# Computed Binding Effects of Mutations in a Minibinder Against a Bacterial Monooxygenase

## Target and site

The target was an antibiotic biosynthesis monooxygenase from Bacteria; the sequence used may be one domain of it. All structures and binding effects reported here were computed, not observed in an experiment.

Target sequence: MYGLIAKLTAVPNKREELIKILEEGTKNMPGCRSYILAKDAADENVVWVTEIWDRAESHDASLSLATVKDSVARAKPLIAGFEKVAVTNPVGGVGFPSAS

The site on the target combined several kinds of surface. Small residues on helices (S58, A61, S64, A66) and nearby P30 and L65 offered shallow packing. Charged residues lay around them: R33, R55 and K69 were positive, D54 and E57 negative. N28 and exposed backbone offered hydrogen bonds.

The binder was a 71-residue minibinder that met this site mainly through a loop (residues 34 to 37), a turn at residue 46 and its fourth helix.

Starting design: SLSRREIRRIRKFLKGKSVSFLRRLAVILMRAAGFEDNEEKIVKKMSKDDLIDFIIEVIDYIKQQAEAAQQ

In the starting model, binder F35 packed on target P30, A61, S64 and L65, while binder G34 and E36 paired backbone to backbone with target A66 and S64. Binder D37 and E36 faced target K69, D50 and D53 faced R55, and E57 faced R33. Each step below was made on the best design so far.

## Step 1: G34F/D53Q

G34F altered the binder's contact loop and D53Q its fourth helix. The pair ranked worse, so the best design so far was unchanged. F34 kept the backbone hydrogen bond to target A66, but its new ring gained no listed contact. D53 had formed a salt bridge with target R55; Q53 instead hydrogen-bonded to the backbone of target S100. Binder F54 also lost its contact with target S58. A likely contributor was the loss of a negative charge facing R55, though the two mutations were not separated.

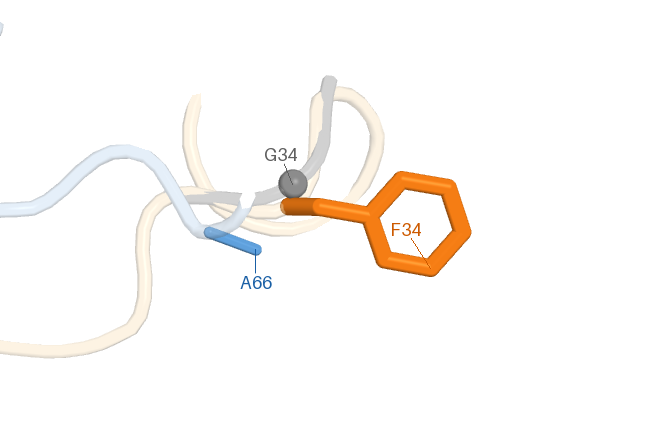
Close-up of G34F near target A66, with the old side chain in gray, the new one in orange and the target in blue. The close-ups each come from a single predicted structure, whose polar contacts are dashed; only those that persist from model to model count as bonds in the text.

## Step 2: Y61W/Q64H

Both mutations lay on the fourth helix, near target N28. Predicted affinity fell sharply, and the pair was not carried forward. Y61 had packed on target N28, P30 and L65, and Q64 had both touched and hydrogen-bonded to N28. Neither W61 nor H64 settled into a reliable position in the model, so the new contacts cannot be read. Tryptophan's greater bulk may have been hard to fit here, but that is only an inference.

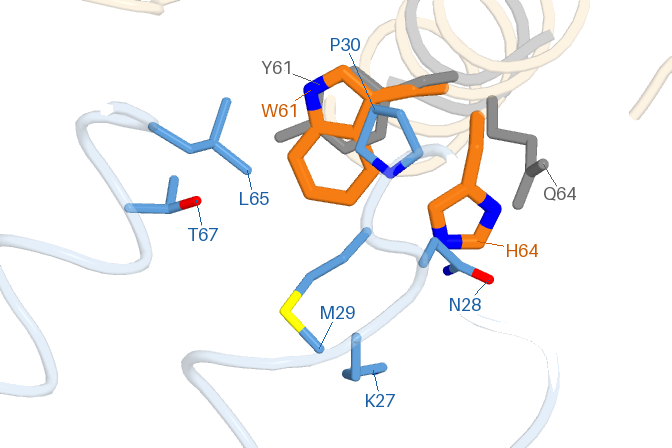
Close-up of Y61W and Q64H with target residues K27, N28, M29, P30, L65 and T67.

## Step 3: R11L/V58L

R11L was on the first helix, away from steady target contact, and V58L was on the fourth helix, against target P30. The modelled interaction became much weaker, and the best design so far stayed in place. L58 still packed on P30, and L11 made no steady contact. The losses were at neighbors: binder K45 left target E57, F54 left S58, and E57 left P30. The longer leucine at position 58 may have disturbed this packing, although R11L cannot be excluded as a cause.

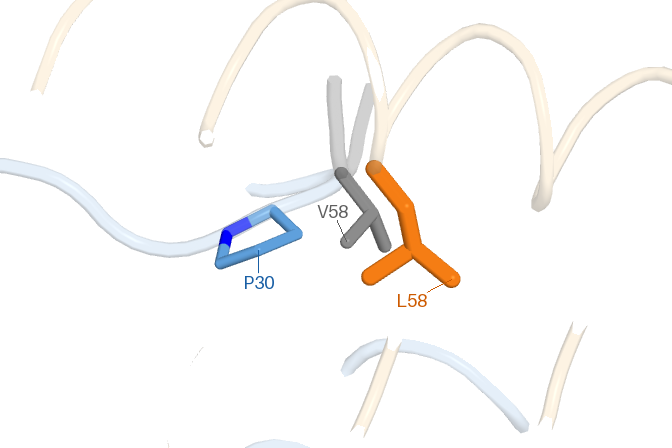
Close-up of V58L beside target P30.

## Step 4: F35Y

This single mutation added a hydroxyl group to the aromatic ring at the center of the contact loop. The design ranked better and became the best design so far. Y35 still packed on target P30, A61 and L65, but no longer on S64. Binder I42 gained contact with target E57, while D37 lost its side-chain hydrogen bond to S64 and F54 lost A61. On balance the contacts do not explain the gain. A polar hydroxyl may simply suit this partly polar surface better than a plain ring edge.

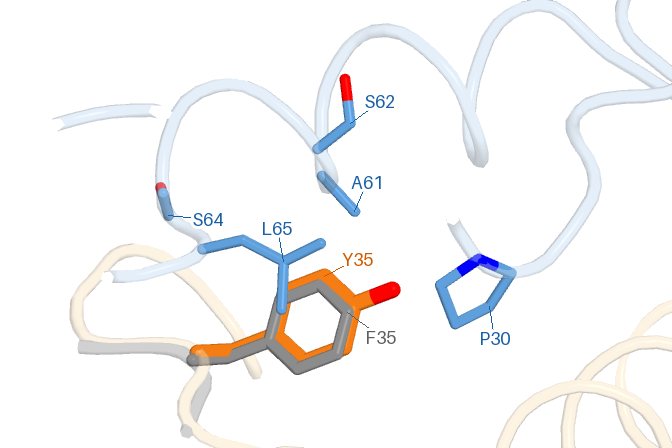
Close-up of F35Y with target residues P30, A61, S62, S64 and L65.

## Step 5: I7K/M46F

I7K changed the first helix, and M46F changed the turn before the fourth helix. The predicted effect was positive, and both mutations were carried forward. I7 had made no steady contact, and K7 only grazed target S100. M46 had packed on target E57; F46 packed on both R55 and E57. Y35 regained S64 and F54 regained A61, while I42 lost E57 and D60, and K45 lost E57. The broader aromatic surface of F46 probably helped, but the share owed to I7K is unknown.

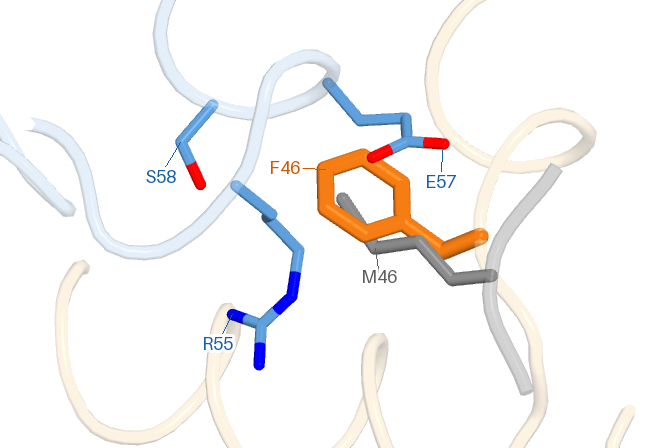
Close-up of M46F with target residues R55, E57 and S58.

## Step 6: E36V/Y61N

E36V was in the contact loop and Y61N on the fourth helix. Together they ranked better, and the pair entered the best design so far. V36 kept the backbone pairing with target S64 and the packing on A66, and it exchanged E36's salt bridge with K69 for packing on that residue. N61 gave up Y61's contacts with N28 and L65, kept P30, and gained a side-chain hydrogen bond to the backbone of N28. D37 regained its hydrogen bond to S64, while Q64 lost its bond to N28. Asparagine's small polar side chain seems suited to exposed backbone, but either mutation could have driven the gain.

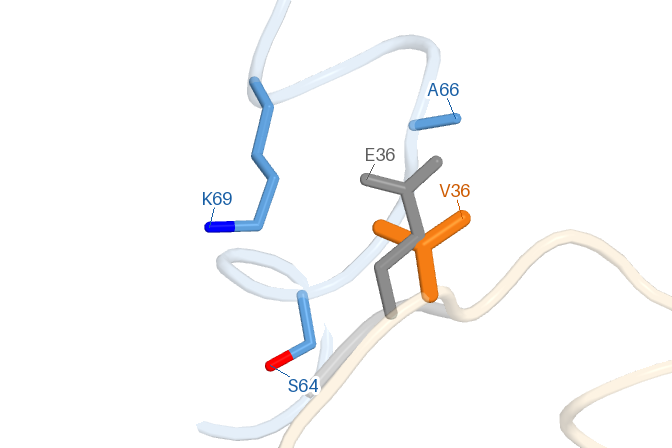
Close-up of E36V with target residues S64, A66 and K69.

## Step 7: K7N/F46W

K7N returned to the first helix and F46W to the turn. The pair ranked far worse, leaving the best design so far as it was. N7 lost the faint contact with target S100. F46 had packed on target R55 and E57, whereas W46 packed on E57 and A61. Binder D50 now sat near the like charge of target E57, and binder E57 lost P30. The larger tryptophan appears to have shifted the local packing away from R55, though K7N was changed at the same time.

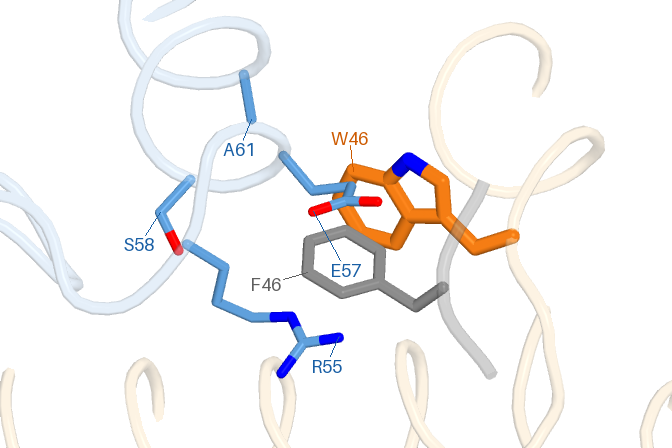
Close-up of F46W with target residues R55, E57, S58 and A61.

## Step 8: K7R/I42F

K7R kept a positive charge on the first helix, and I42F enlarged a side chain on the third. The modelled interaction got weaker, and neither mutation was kept. R7 gained packing on target S100 and a hydrogen bond to its backbone. F42 packed on D60 as well as A61, the residue I42 had touched. Binder F54, however, lost A61. The bulkier F42 may have crowded F54 out, but the listed gains otherwise leave the poorer ranking largely unexplained.

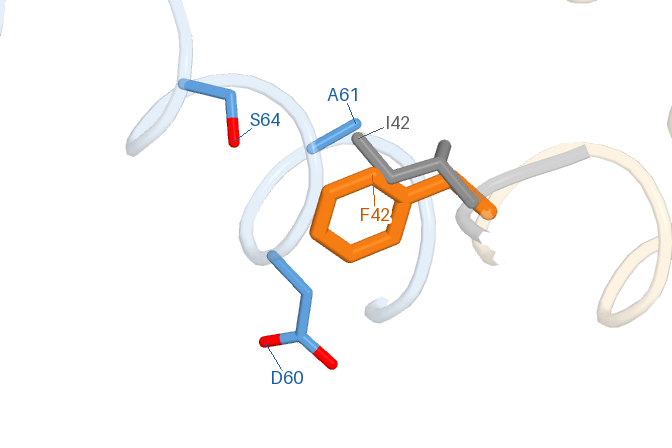
Close-up of I42F with target residues D60, A61 and S64.

## Step 9: V36I/F46E

V36I lengthened an aliphatic side chain in the contact loop, and F46E put a negative charge in the turn. Predicted affinity dropped steeply, and the best design so far was retained. I36 reproduced every listed contact of V36: the backbone pairing with target S64 and the packing on A66 and K69. E46 replaced F46's packing on R55 and E57 with a salt bridge to R55. Binder D53 lost its own salt bridge with R55, and F54 lost both S58 and A61. The contacts point toward F46E, whose charge probably competed with D53 for the same arginine.

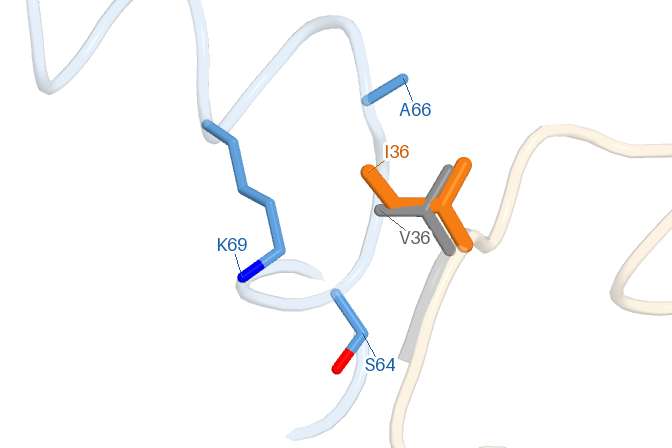
Close-up of V36I with target residues S64, A66 and K69.

## Step 10: G34E/Y35M

These neighboring mutations both fell in the contact loop. The result ranked far worse and was set aside. E34 kept the backbone hydrogen bond to target A66. M35 still packed on P30, A61 and L65 but lost S64. Around them, V36 lost its packing on A66 and K69, and D37 lost its backbone hydrogen bond to S64. Replacing an aromatic ring with a flexible methionine may have loosened the loop, but G34E could equally have done so.

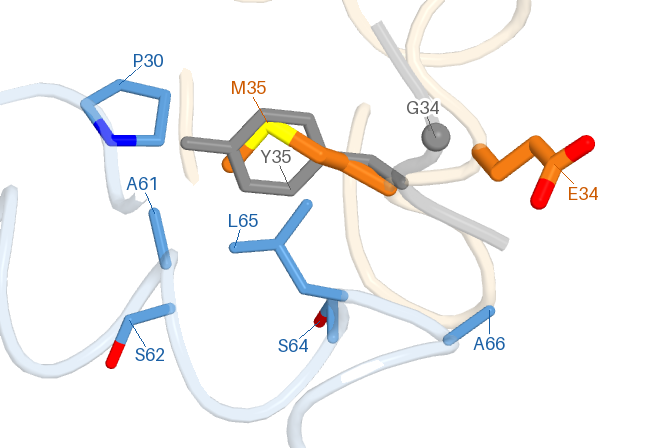
Close-up of G34E and Y35M with target residues P30, A61, S62, S64, L65 and A66.

## Step 11: F54R/E57N

Both mutations were on the face of the fourth helix turned toward the target. The predicted effect was strongly negative, so the best design so far did not change. F54 had packed on target S58 and A61; E57 had packed on P30 and G31 and formed a salt bridge with R33. Neither R54 nor N57 could be placed reliably. The pair removed a greasy ring and a negative charge together, and losing both is a plausible cause.

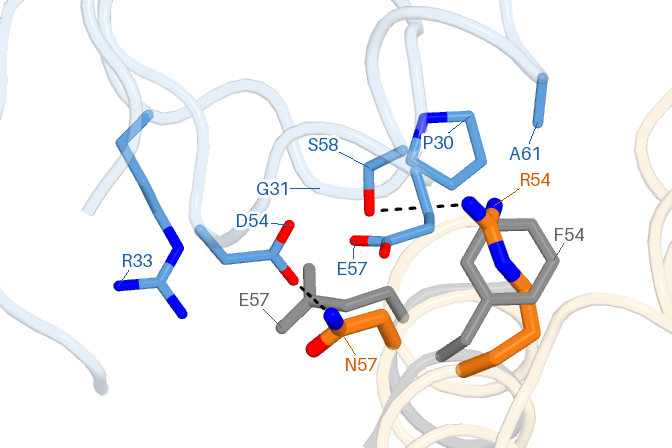
Close-up of F54R and E57N with target residues P30, G31, R33, D54, E57, S58 and A61.

## Step 12: F46H/N61G

F46H changed the turn, and N61G removed a side chain from the fourth helix. This design ranked worse and was not adopted. H46 kept contact with target E57 but lost R55. G61 lost the side-chain hydrogen bond to the backbone of N28 and the packing on P30, leaving a hydrogen bond from its own backbone to N28. Binder D50 exchanged its salt bridge with R55 for a backbone hydrogen bond, and F54 lost S58. Less side-chain contact at both positions probably mattered, in proportions that remain unknown.

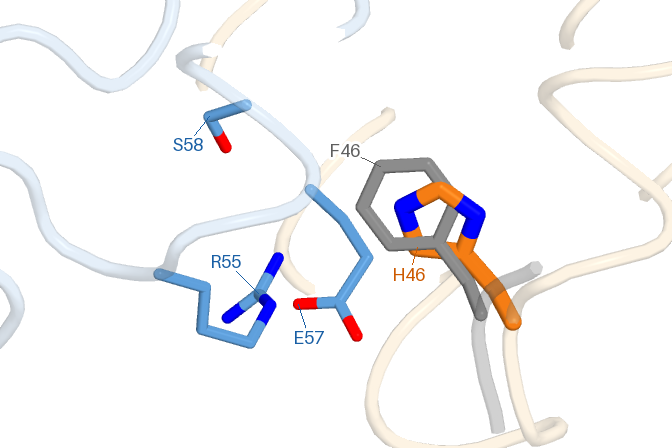
Close-up of F46H with target residues R55, E57 and S58.

## Step 13: Y35F/F46Q

Y35F removed the hydroxyl introduced earlier, and F46Q made the turn polar. The modelled interaction weakened greatly, and the best design so far held. F35 packed on the same target residues as Y35: P30, A61, S64 and L65. Q46 hydrogen-bonded to R55 but lost the packing on R55 and E57. Both D50 and D53 lost their salt bridges with R55. Glutamine's polar side chain probably could not replace the phenylalanine surface, although Y35F may have added to the loss.

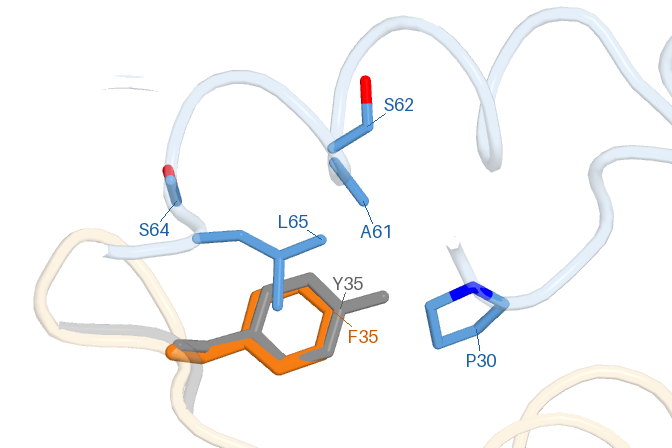
Close-up of Y35F with target residues P30, A61, S62, S64 and L65.

## Step 14: D50Q/N61T

Both mutations were on the fourth helix, one facing target R55 and the other N28. The design ranked about the same, and the best design so far was kept. Q50 still packed on R55 but lost D50's salt bridge. T61 packed on N28 and P30 but lost N61's hydrogen bond to the backbone of N28. F54 also lost A61. The salt bridge at position 50 may contribute little by itself, or the two mutations may have offset each other.

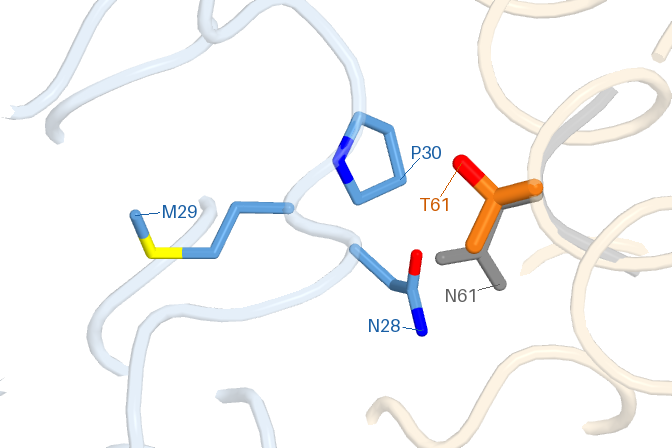
Close-up of N61T with target residues N28, M29 and P30.

## Step 15: V36S/N61H

V36S put a small polar side chain in the contact loop, and N61H placed a ring on the fourth helix. Predicted affinity fell by a large margin, and the pair was dropped. S36 kept the backbone pairing with target S64 but exchanged packing on A66 and K69 for a hydrogen bond to K69. H61 kept the hydrogen bond to the backbone of N28 and packed on N28 and P30. D37 lost both of its hydrogen bonds to S64. Because H61 looked sound, the loss of V36's greasy surface is the likelier problem, but this was not isolated.

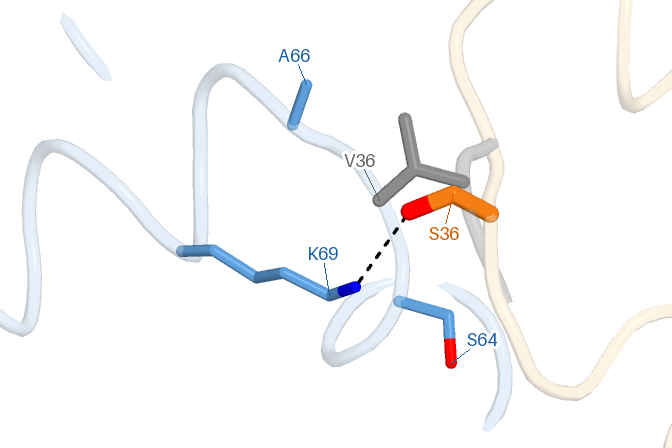
Close-up of V36S with target residues S64, A66 and K69.

## Step 16: E57D/Q64R

E57D shortened an acidic side chain, and Q64R added a positive charge farther along the same helix. The ranking was essentially level, and the best design so far remained. D57 kept the salt bridge with target R33 and the packing on P30 but lost G31. R64, like Q64, only grazed N28. Preserving the negative charge opposite R33 probably explains why so little changed.

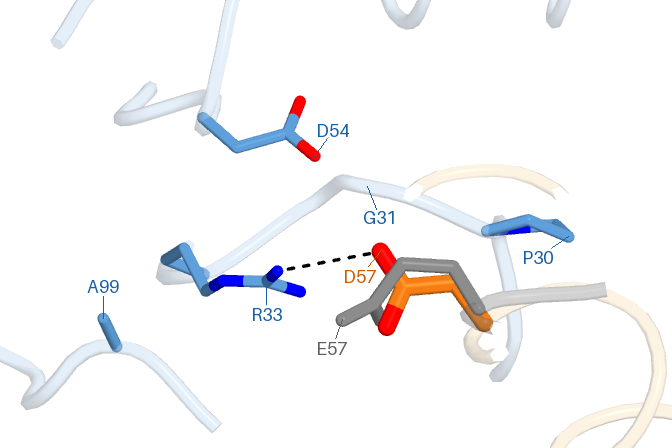
Close-up of E57D with target residues P30, G31, R33, D54 and A99.

## Step 17: V36A/D37H

These adjacent mutations trimmed one side chain of the contact loop and replaced the acid beside it. The pair ranked worse and was left out. A36 kept the backbone pairing with target S64 and the packing on A66 but lost K69. H37 kept its backbone hydrogen bond to S64 and packed on S64 and K69, but D37's side-chain hydrogen bond and its salt bridge with K69 were gone. Histidine, which is mostly neutral, would not be expected to replace aspartate's charge opposite a lysine.

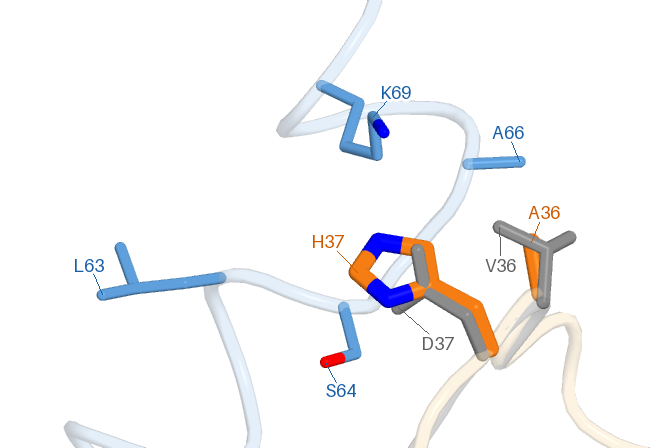
Close-up of V36A and D37H with target residues L63, S64, A66 and K69.

## Step 18: E57D

Here E57D was tested alone. The predicted effect was close to neutral, and the best design so far stood. D57 again kept the salt bridge with target R33 and the packing on P30, lost G31, and remained near the like charge of D54. Glutamate and aspartate therefore appeared interchangeable here, presumably because both carry the needed charge. The matching result with Q64R present suggests that R64 also added little.

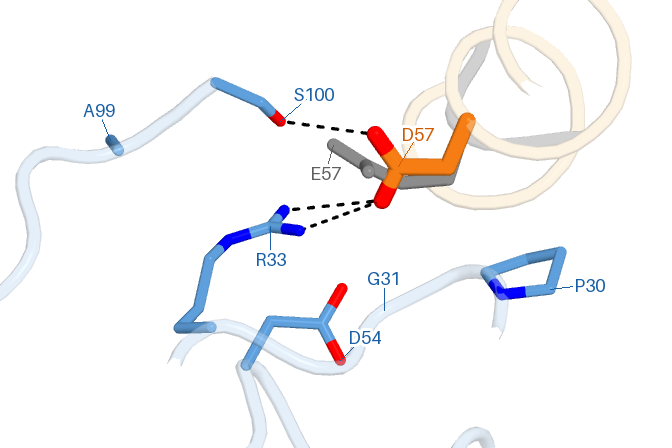
Close-up of E57D alone with target residues P30, G31, R33, D54, A99 and S100.

## Step 19: E57W/Q64H

E57W replaced the acid with a large aromatic, and Q64H changed the residue near target N28. The pair ranked worse and was not carried forward. W57 packed on P30, G31 and R33 and hydrogen-bonded to D54, but the salt bridge with R33 was lost. H64 gained packing and a hydrogen bond to N28. The added contacts did not make up the difference; losing the charge opposite R33 is a reasonable explanation.

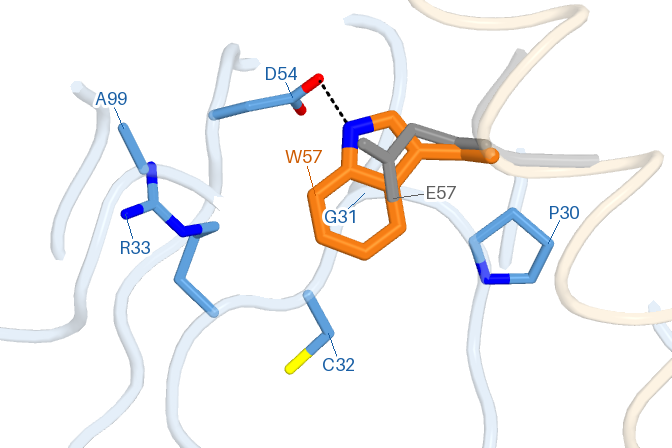
Close-up of E57W with target residues P30, G31, C32, R33, D54 and A99.

## The final design

The best design overall was the one reached at step 6, carrying I7K/F35Y/E36V/M46F/Y61N. It ranked far better than the starting design, and its interface was modelled with confidence.

Final design: SLSRREKRRIRKFLKGKSVSFLRRLAVILMRAAGYVDNEEKIVKKFSKDDLIDFIIEVIDNIKQQAEAAQQ

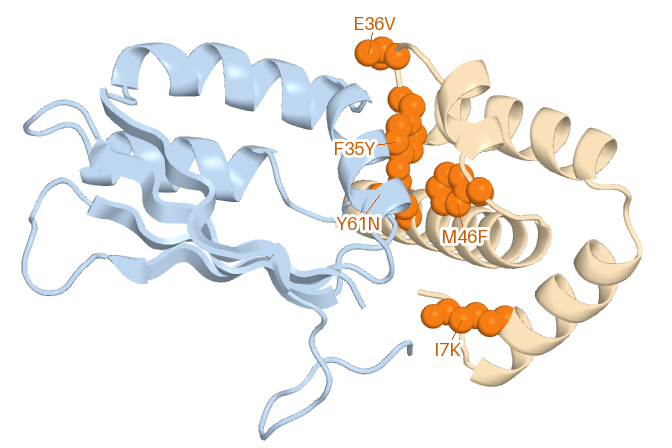
The whole final complex, with the target in pale blue, the binder in pale orange and the side chains that differ from the start shown as orange spheres.

## What this target wants from a binder

The predictions favor a contact loop that pairs with the backbone of target S64 and A66 and places an aromatic side chain at binder position 35. Tyrosine over phenylalanine is the best-supported choice, since F35Y was tested alone; methionine appeared only in a losing pair. At position 36, valine did best within its pair. Alanine, serine and isoleucine all came in losing pairs, and isoleucine kept valine's contacts, so its own effect is unclear. D37 is best kept acidic, facing K69.

At position 46, the predictions favor phenylalanine, which packed on both target R55 and E57. Tryptophan, histidine, glutamate and glutamine each lost part of that packing and ranked worse, always alongside another mutation. F54 is best left as a greasy ring against S58 and A61.

Position 57 calls for a negative charge opposite R33: aspartate matched glutamate, while asparagine and tryptophan appeared only in losing pairs. D53 similarly favors an acid facing R55, whereas the charge at D50 seemed less critical. At position 61, a small polar side chain near N28 and P30 is favored; asparagine did well and threonine about as well, each with a partner mutation.

The main things to avoid are losing the acids opposite R33 and K69, making position 46 polar, and enlarging side chains in packed spots such as 42 and 58, though that last caution rests on paired mutations. New contacts alone were a poor guide, as several designs gained them and still ranked worse.